The starting design was a small helical binder of 94 residues, set against a TfoX N-terminal domain-containing protein.

Target: MPATIRNSLLWIFDAFERDATYIRRRMFGCDAAYIDGLLCLVAADREKPWNGLLVCTSRERHAALIDEIPALQPHPVLGKWLYVAQESPDFEAVAEQLTALVLARDPRVGVEPKPRKPAAKRAMRAPRSSKH

Starting binder: DEVLLGGLTPAQRREVIRALRNSPAARRAIRRVLRAGQPDEEAAVAIFEAAESSGTISPETMSKIRNVLMSFYDPDYSDKAKLSFLREVLGDDQ

A model of the two together, with the target as the first chain:
């Protein structure tokens, strides 16, 4: 038995367990769900404002998502993402709506993880020392 | 001009910078990220875990570090802003 309780909101991701593309990763004491390689939801059972469900999306999709799910609001730290706090009276219903959108591949939920690219190291280009 | 990462006050931001600067493991992780020039999500996780592993940072301060590093997941915070923060942590004696 772990000395600390596991993320109490992991039940939200149970809906994803039959989806072959589902991957769950732990980050900063939170749990992130990926579907089709897209980062979709973060279940956070920590201190405010990390106590609820984060919806990984873009700012241009906020209005449509909030219109459909009015309990969502921009996250106070990650304002490009939407959030519903665990103490929201609608929390469980909203969580079910969000997992249904993700399973349906709704384009309003899910962001591509930032790709890793080779980058110039602090404006360095090619080595210029005695090579030639 | 830059939006403050993690929603911290200037005093809280300074607290986070000092805590990271005083962690040799966090400094090593930050140097690797600056060398690669990619302040992405994996970089933020690596820095957080290095800071946590030092055992010298209070839980209260680690929570503020979480707020800052989770901002690396937000594409609206530019790579320039993220790298500028990390450079400030390492800062020279000046």
């Amino acid at each position: 038995m772990p000395a600390t309780i596991r993320n109490s909101l992991l039940w939200i991701f149970d809906a994803f367990e039959r989806d072959a593309t589902y991957i769950r990763r732990r980050m900063f004491g939170c749990d992130a769900a990926y579907i089709d390689g897209l980062l979709c939801l973060v279940a956070a059972d920590r201190e405010k404002p990390w106590n609820g469900l984060l919806v990984c999306t873009s700012r241009e999709r906020h209005a449509a998502l909030i219109d459909e799910i009015p309990a969502l609001q921009p996250h106070p730290v990650l304002g490009k993402w939407l959030y519903v706090a665990q103490e929201s009276p609608d929390f469980e219903a909203v969580a079910e709506q969000l997992t249904a959108l993700v399973l349906a591949r709704d384009p309003r939920v899910g962001v591509e993880p930032k790709p890793r690219k080779p980058a110039a190291k602090r404006a360095m280009r090619a080595p210029r020392s005695s090579k030639h | 001009d830059e939006v403050l990462l993690g929603g911290l006050t200037p005093a809280q931001r300074r607290e986070v910078i000092r805590a990271l600067r005083n962690s040799p493991a966090a400094r090593r992780a930050i140097r690797r990220v600056l060398r690669a020039g990619q302040p992405d999500e994996e970089a933020a996780v690596a820095i957080f875990e290095a800071a946590e592993s030092s055992g010298t940072i209070s839980p209260e301060t680690m929570s503020k570090i979480r707020n800052v590093l989770m901002s690396f997941y937000d594409p609206d915070y530019s790579d320039k802003a993220k790298l500028s923060f990390l450079r400030e942590v390492l800062g020279d004696d000046q």

The structures here are computed models, and every verdict on whether a swap strengthened, weakened or preserved binding came from computation rather than measurement.

The binder sat with its third and fourth helices around the target's Phe28, a loop residue touched by the binder's Val45, Phe48, Arg66, Leu69, Met70 and Tyr73. The fourth helix also reached the target's Glu47 and Trp50. Around the edges, the binder's Asp40 and Glu42 formed salt bridges with target Arg116, while its Asp76 and Asp79 paired with target Lys80 and Lys114, respectively.

## Round 1: Tyr73→Ala

The binder's Tyr73, on the fourth helix, rested against the target's Met27 and Phe28. Cutting it back to alanine was predicted to diminish binding, and the swap was dropped. The variant could not be placed on the target with confidence, so its contacts are unknown. Losing a large ring from a nonpolar patch is a plausible cause.

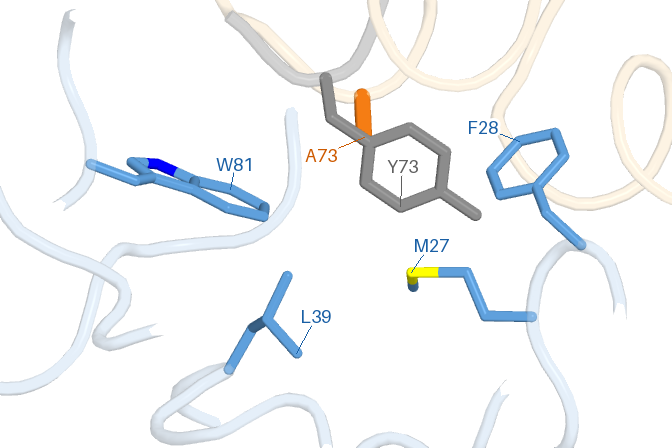
Tyr73→Ala near target Met27, Phe28, Leu39 and Trp81, with the old side chain in gray, the new one in orange and target residues in blue. Throughout, dashed lines are the polar contacts of just the one model drawn; the text follows the consensus of the predictions, so the two can differ.

## Round 2: Arg66→Asn

On the same helix, Arg66 packed against target Phe28, hydrogen-bonded to its backbone and formed a salt bridge with Glu47. With asparagine there, binding was predicted to diminish, and arginine stayed. No reliable pose emerged, but a short, neutral side chain probably could not replace arginine's reach and charge.

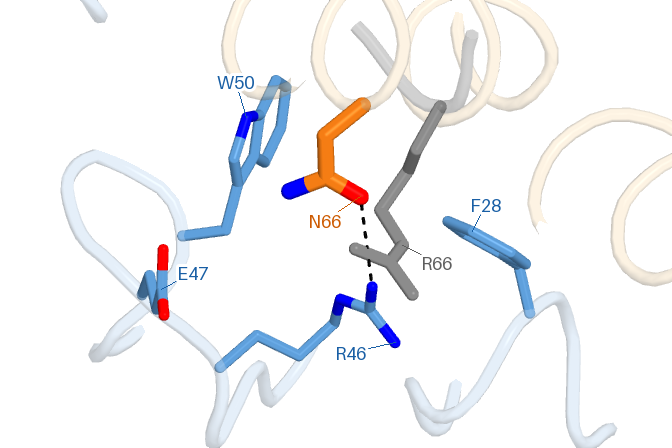
Arg66→Asn with target Phe28, Arg46, Glu47 and Trp50.

## Round 3: Gln38→Tyr

Gln38, in the loop before the binder's third helix, leaned on target Lys117. Tyrosine was predicted to boost binding, making this the best design so far.

The ring lay against both Arg116 and Lys117, whose long side chains can suit an aromatic face. The pose also shifted, bringing binder Glu41 onto target Arg26 and the Phe28 backbone while Tyr73 left Phe28, so the gain may not have been purely local.

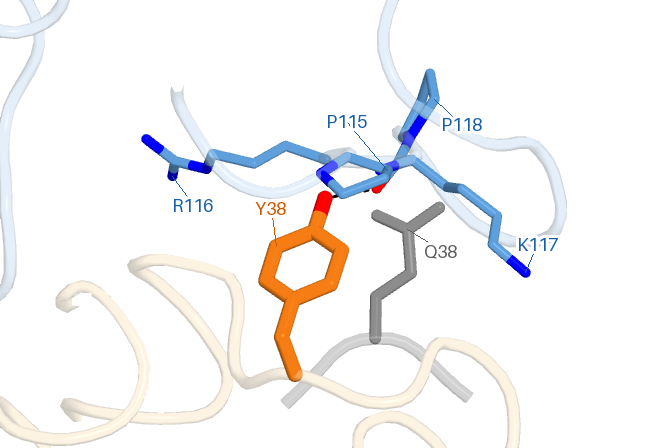
Gln38→Tyr beside target Pro115 to Pro118, with the old binder laid onto the new pose.

## Round 4: Leu69→Phe, Phe72→Tyr and Asp76→Glu

In the binder's fourth helix, Leu69 touched target Phe28 and the backbone of Phe72 hydrogen-bonded to Lys114. In the following loop, Asp76 met target Lys80 through packing and a backbone hydrogen bond. Together, the swaps were predicted to boost binding, and all were carried forward.

Phe69 and Tyr72 both met Phe28, Tyr72 kept the backbone bond, and Glu76 only grazed Arg59 and Lys80. Fuller packing around Phe28 may have helped, though no single swap can take the credit.

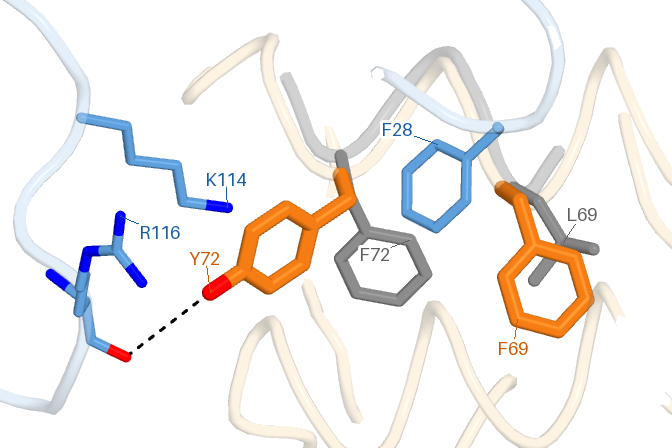
Phe72→Tyr and Leu69→Phe with target Phe28, Lys114 and Arg116.

## Round 5: Asp74→Gln

Just past the fourth helix, the binder's Asp74 held a salt bridge with target Lys80. Glutamine left predicted binding about the same and was not adopted. It lay against Leu78 and Lys80 and hydrogen-bonded to the backbones of Gly79 and Lys80, perhaps making up for the lost charge pair.

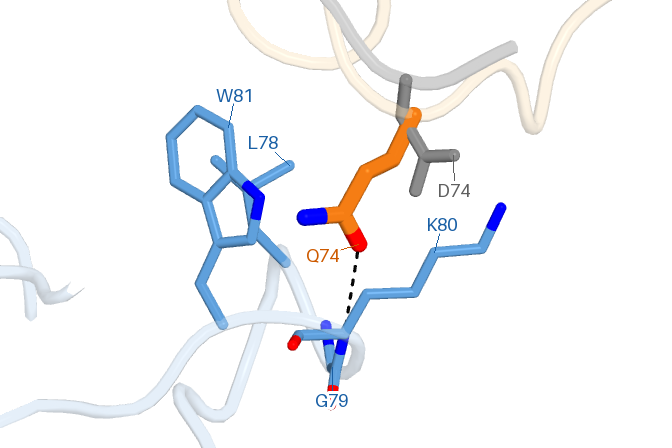
Asp74→Gln beside target Leu78, Gly79, Lys80 and Trp81.

## Round 6: Asp74→Asn

The same aspartate, still paired with target Lys80, next became asparagine. This swap was predicted to diminish binding and was discarded. Asn74 touched only Leu78. Both amides gave up the salt bridge, but asparagine, one carbon shorter, apparently could not reach the backbone groups that glutamine had found.

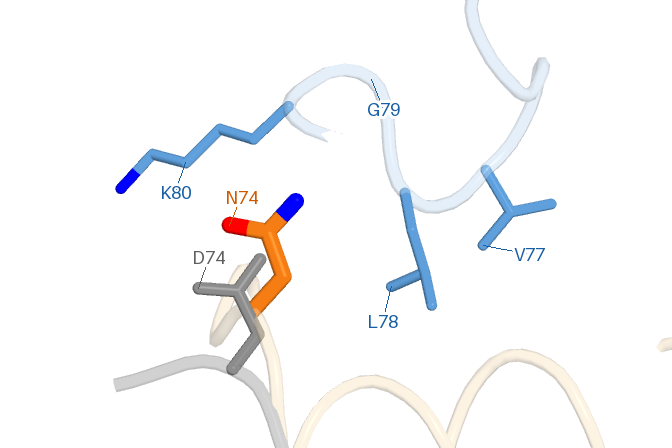
Asp74→Asn beside target Val77, Leu78, Gly79 and Lys80.

## Round 7: Phe69→Tyr

The binder's Phe69 sat against target Phe28, and tyrosine added just a hydroxyl. Binding was predicted to diminish sharply, so phenylalanine remained.

Tyr69 still touched Phe28, while binder Glu41 lost a salt bridge with target Arg116 and Glu52 gained one with Arg46. These contacts do not explain so large a drop. The hydroxyl may have been crowded or buried without a partner.

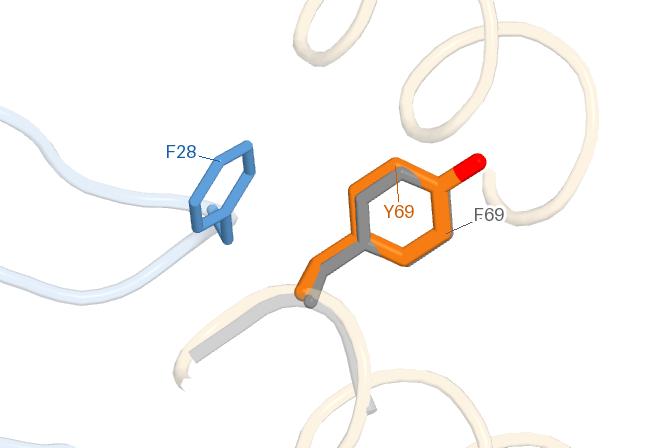
Phe69→Tyr against target Phe28, with the old binder laid onto the new pose.

## Round 8: Val45→Glu

Val45, on the binder's third helix, also bordered target Phe28. Glutamate was predicted to boost binding and joined the best design so far.

Glu45 kept the Phe28 contact, added packing against Arg26 and hydrogen-bonded to the Phe28 backbone. Its length probably let the carbon stem cover the ring while the polar tip reached the main chain, something valine cannot do.

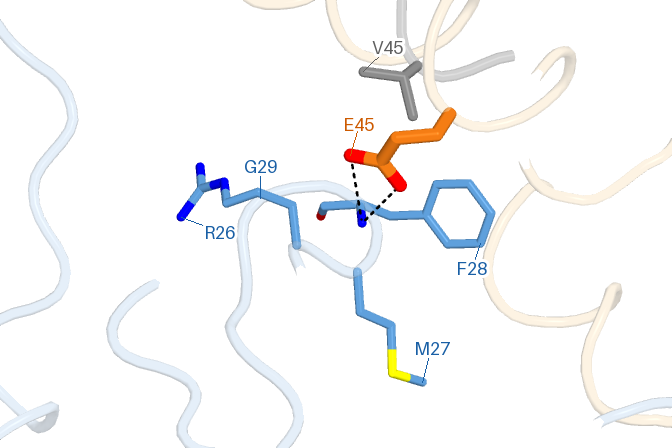
Val45→Glu with target Arg26, Met27, Phe28 and Gly29.

## Round 9: Tyr72→Ile

The binder's Tyr72 touched target Phe28 and Lys114, with its backbone hydrogen-bonded to the lysine. Isoleucine was predicted to boost binding substantially, and it was kept.

Ile72 retained the Phe28 contact and the backbone bond but no longer packed against Lys114. Elsewhere, binder Arg32 settled on target Pro118, and Asp40 on Arg116 and Lys117. The smaller side chain may have given this stretch of the target room to lie along the binder.

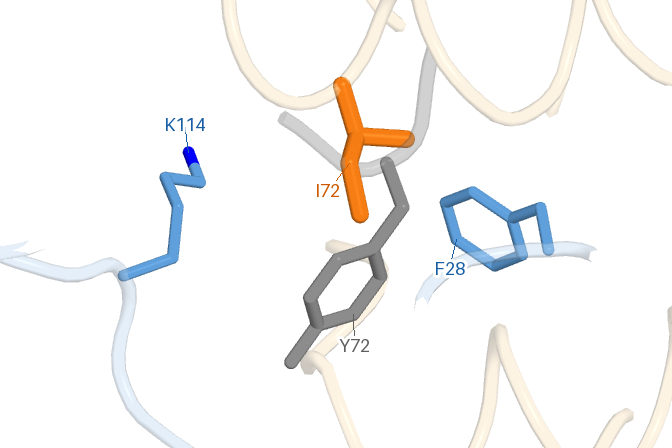
Tyr72→Ile with target Phe28 and Lys114.

## Round 10: Tyr73→Met

By now the binder's Tyr73 nestled among target Met27, Phe28, Leu39, Trp81 and Lys114, and its backbone hydrogen-bonded to Lys80. Methionine was predicted to diminish binding greatly and was rejected.

Met73 reached only Phe28, and the pose shifted, taking binder Arg32 and Asp40 off Pro118. A flexible, greasy chain seemed a poor substitute for a broad, rigid ring.

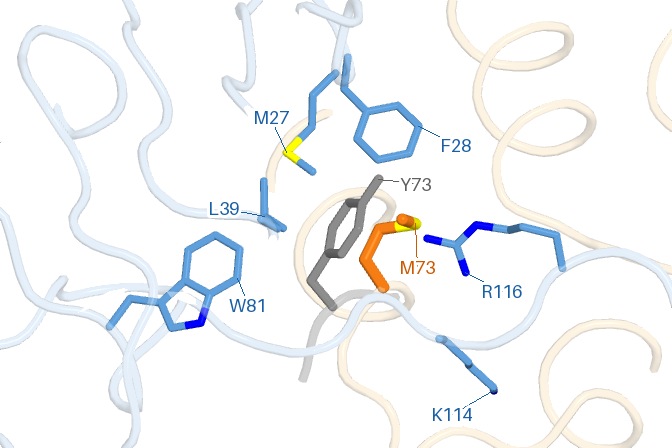
Tyr73→Met among target Met27, Phe28, Leu39, Trp81, Lys114 and Arg116.

## Round 11: Tyr38→Ser

The binder's loop residue Tyr38 now rested on target Pro118. Predicted binding held roughly steady with serine, and tyrosine stayed. Ser38 made no lasting contact with the target, suggesting that the ring, helpful in round 3, mattered less once the surrounding contacts had changed.

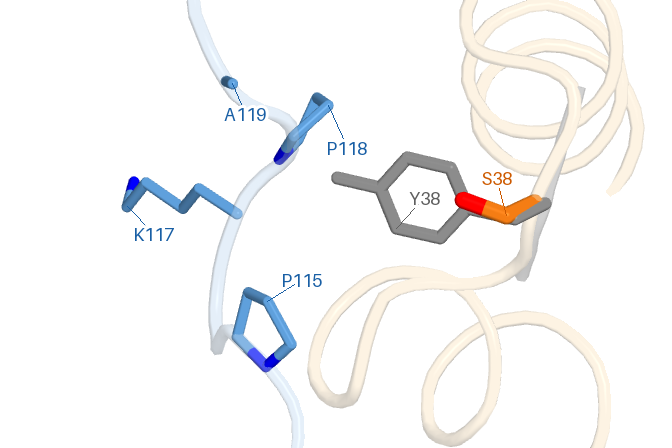
Tyr38→Ser near target Pro115, Lys117, Pro118 and Ala119.

## Round 12: Glu45→Gln

The binder's Glu45 lay against target Arg26 and Phe28 and hydrogen-bonded to the Phe28 backbone. Its neutral counterpart, glutamine, was predicted to preserve binding and was not taken up. Gln45 made the same contacts, which suggests that length and hydrogen bonding counted for more here than negative charge.

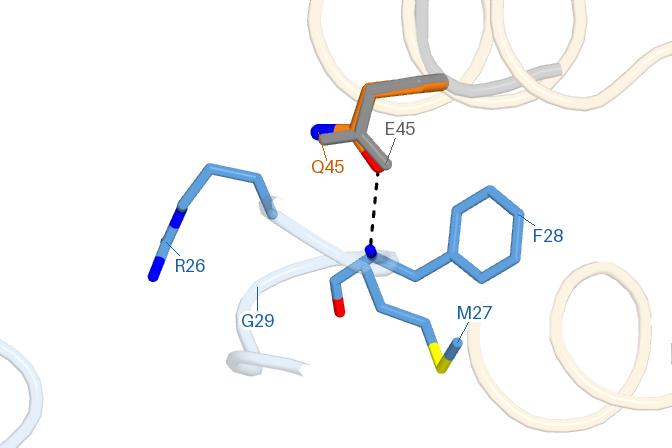
Glu45→Gln with target Arg26, Met27, Phe28 and Gly29.

## Round 13: Arg32→Ser, Asp40→Ala and Glu41→Trp

Arg32, on the binder's second helix, touched target Pro118, and the loop residue Asp40 lay along Arg116, Lys117 and Pro118. Glu41, starting the third helix, hydrogen-bonded to target Tyr34, touched Lys114 and shared a backbone-to-backbone bond with Pro115. The combination was predicted to diminish binding severely and was set aside.

Ser32 and Ala40 had no stable contacts, and Trp41 moved onto Met27 and Phe28 in a shifted pose. A looser hold on the target's Lys114 to Pro118 stretch was the likely cost, though this round could not apportion it.

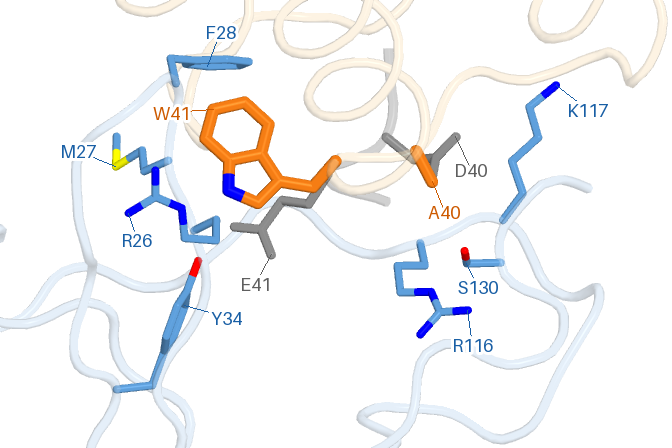
Glu41→Trp and Asp40→Ala with target Arg26, Met27, Phe28, Tyr34, Arg116 and Lys117.

## Round 14: Met70→Phe

From the fourth helix, the binder's Met70 touched target Met27, Phe28, Cys30 and Trp50. Phenylalanine made little difference to predicted binding, so methionine was retained. The ring kept those neighbors and added target Val42 and Leu78, but binder Glu45 lost its packing on Phe28. The site seemed to accept extra bulk without rewarding it.

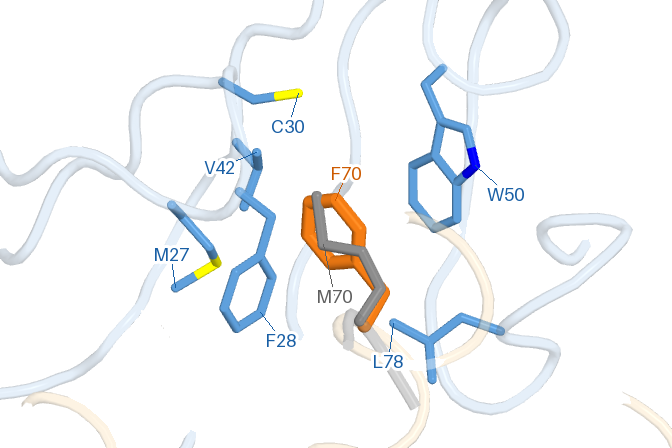
Met70→Phe among target Met27, Phe28, Cys30, Val42, Trp50 and Leu78.

## Round 15: Asp40→Ser

This time the binder's Asp40, lying along target Arg116, Lys117 and Pro118, was changed alone. Serine was predicted to diminish binding steeply and was not kept.

Ser40 had no lasting contact, the pose moved, and binder Arg32 and Glu41 lost contacts with Pro118, Tyr34 and Pro115. Aspartate's shape and charge probably helped position this basic segment, and its removal might have been enough to explain round 13.

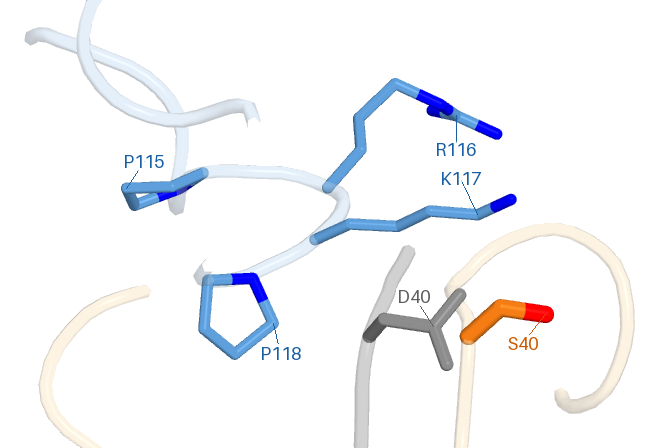
Asp40→Ser beside target Pro115, Arg116, Lys117 and Pro118.

## Round 16: Glu41→Tyr, Ala44→Leu and Tyr77→Val

On the binder's third helix, Glu41 engaged target Tyr34, Lys114 and Pro115, and Ala44 touched Phe28. The binder's loop residue Tyr77 packed against the target's Val77 and hydrogen-bonded to its backbone. These swaps together were predicted to diminish binding heavily, and none was carried forward.

Leu44 still met Phe28, but the new residues at 41 and 77 made no steady contact, and binder Asp40 came off Arg116 and Lys117. Lost hydrogen bonds or crowding by leucine could each have contributed.

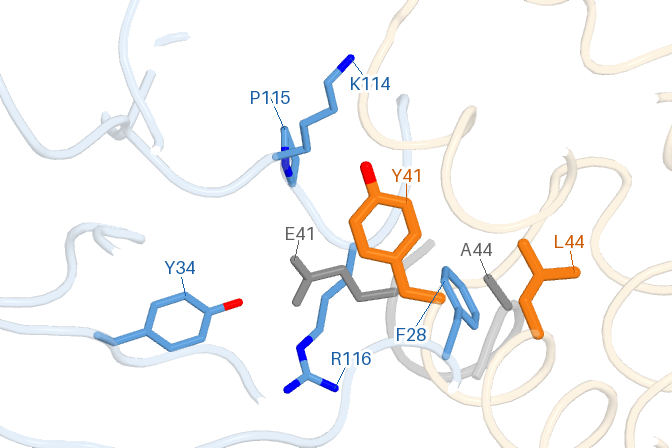
Glu41→Tyr and Ala44→Leu with target Phe28, Tyr34, Lys114, Pro115 and Arg116.

## Round 17: Ser71→Asn

Ser71, on the binder's fourth helix, only brushed target Leu78. Asparagine was predicted to diminish binding, and serine stayed. Asn71 brushed Leu78 just as lightly, so the local contacts offer no explanation. Farther away, binder Arg32 and Asp40 slipped off Pro118, hinting at an indirect effect.

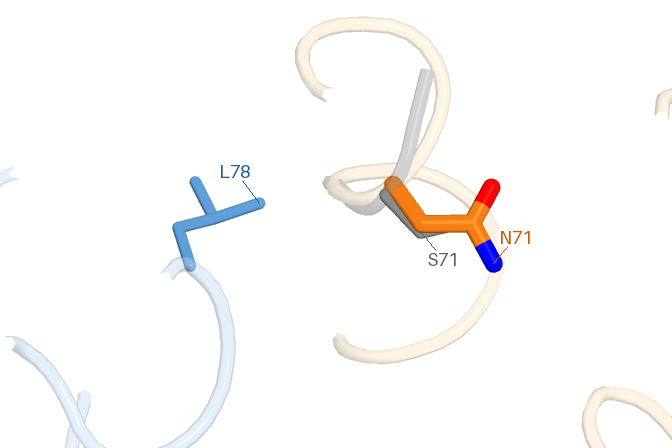
Ser71→Asn beside target Leu78.

## Round 18: Tyr73→Ala

The swap from round 1 returned, now with the binder's Tyr73 surrounded by target Met27, Phe28, Leu39, Trp81 and Lys114. It was again predicted to diminish binding and was dropped. Ala73 touched only Trp81. Like methionine, alanine probably left the pocket underfilled, although the contacts do not show why methionine cost more.

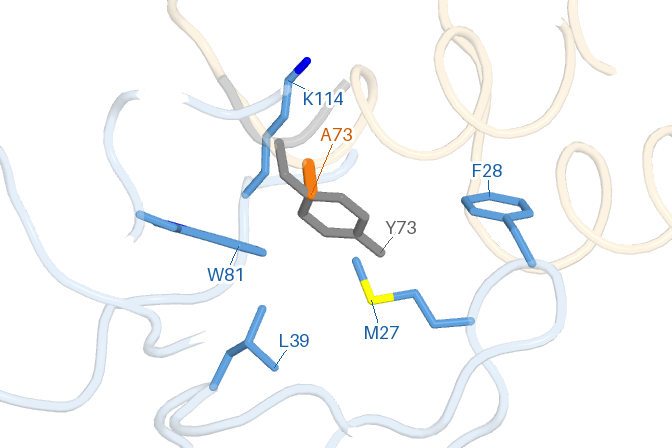
Tyr73→Ala among target Met27, Phe28, Leu39, Trp81 and Lys114.

## Round 19: Arg35→Phe

Arg35, on the binder's second helix, hydrogen-bonded through its backbone to target Lys121. Phenylalanine left predicted binding essentially unchanged and was not adopted. Phe35 made no stable contact, and binder Glu41 and Glu42 lost hydrogen bonds to Tyr34, Pro115 and Arg116. Those bonds may have mattered less than they appeared to.

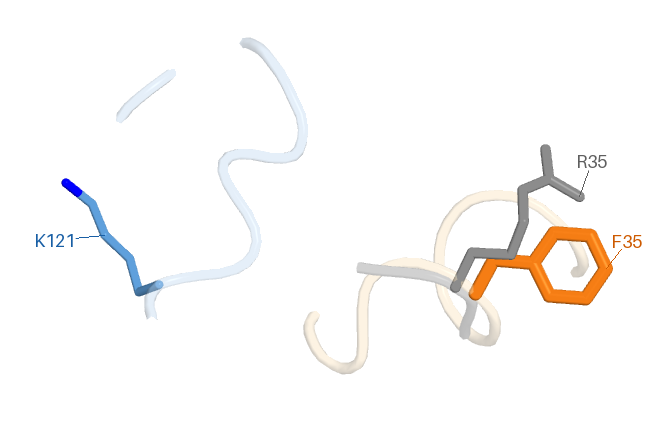
Arg35→Phe near target Lys121.

## What the target wants

The best design overall came from round 9, carrying Gln38→Tyr, Val45→Glu, Leu69→Phe, Phe72→Ile and Asp76→Glu. It was predicted to bind far better than the start, with a confidently modelled interface.

Final binder: DEVLLGGLTPAQRREVIRALRNSPAARRAIRRVLRAGYPDEEAAEAIFEAAESSGTISPETMSKIRNVFMSIYDPEYSDKAKLSFLREVLGDDQ

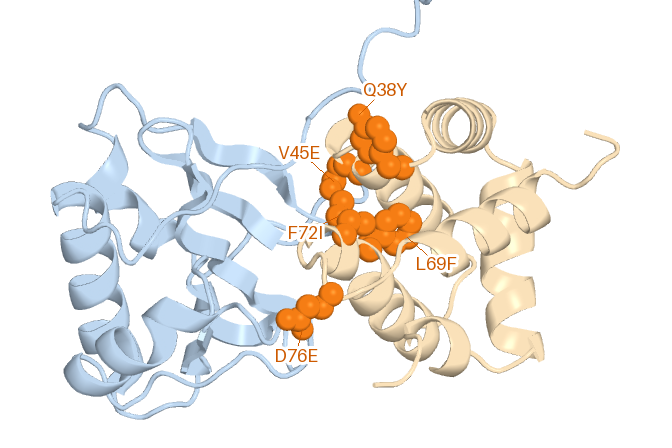
The final complex, with the target in pale blue, the binder in pale orange and side chains that differ from the start as orange spheres.

The predictions favor a binder that encloses the target's Phe28 and holds its basic Lys114 to Pro118 stretch. In the binder's core contact, they favor tyrosine at 73, phenylalanine at 69, a compact isoleucine at 72 and a large nonpolar residue, methionine or phenylalanine, at 70. Position 45 suits a long polar side chain, glutamate or glutamine, that can reach the Phe28 backbone.

Around that core, the predictions favor Asp40 against the basic stretch, Arg66 reaching target Glu47, and aspartate or glutamine at 74 beside target Lys80. Positions 35 and 38 looked tolerant in the final design. The swaps to avoid were those that removed the ring at 73, added a hydroxyl at 69, trimmed Asp40 or put asparagine at 66, 71 or 74. Large aromatics at 41 also fared poorly, but were only tried alongside other swaps.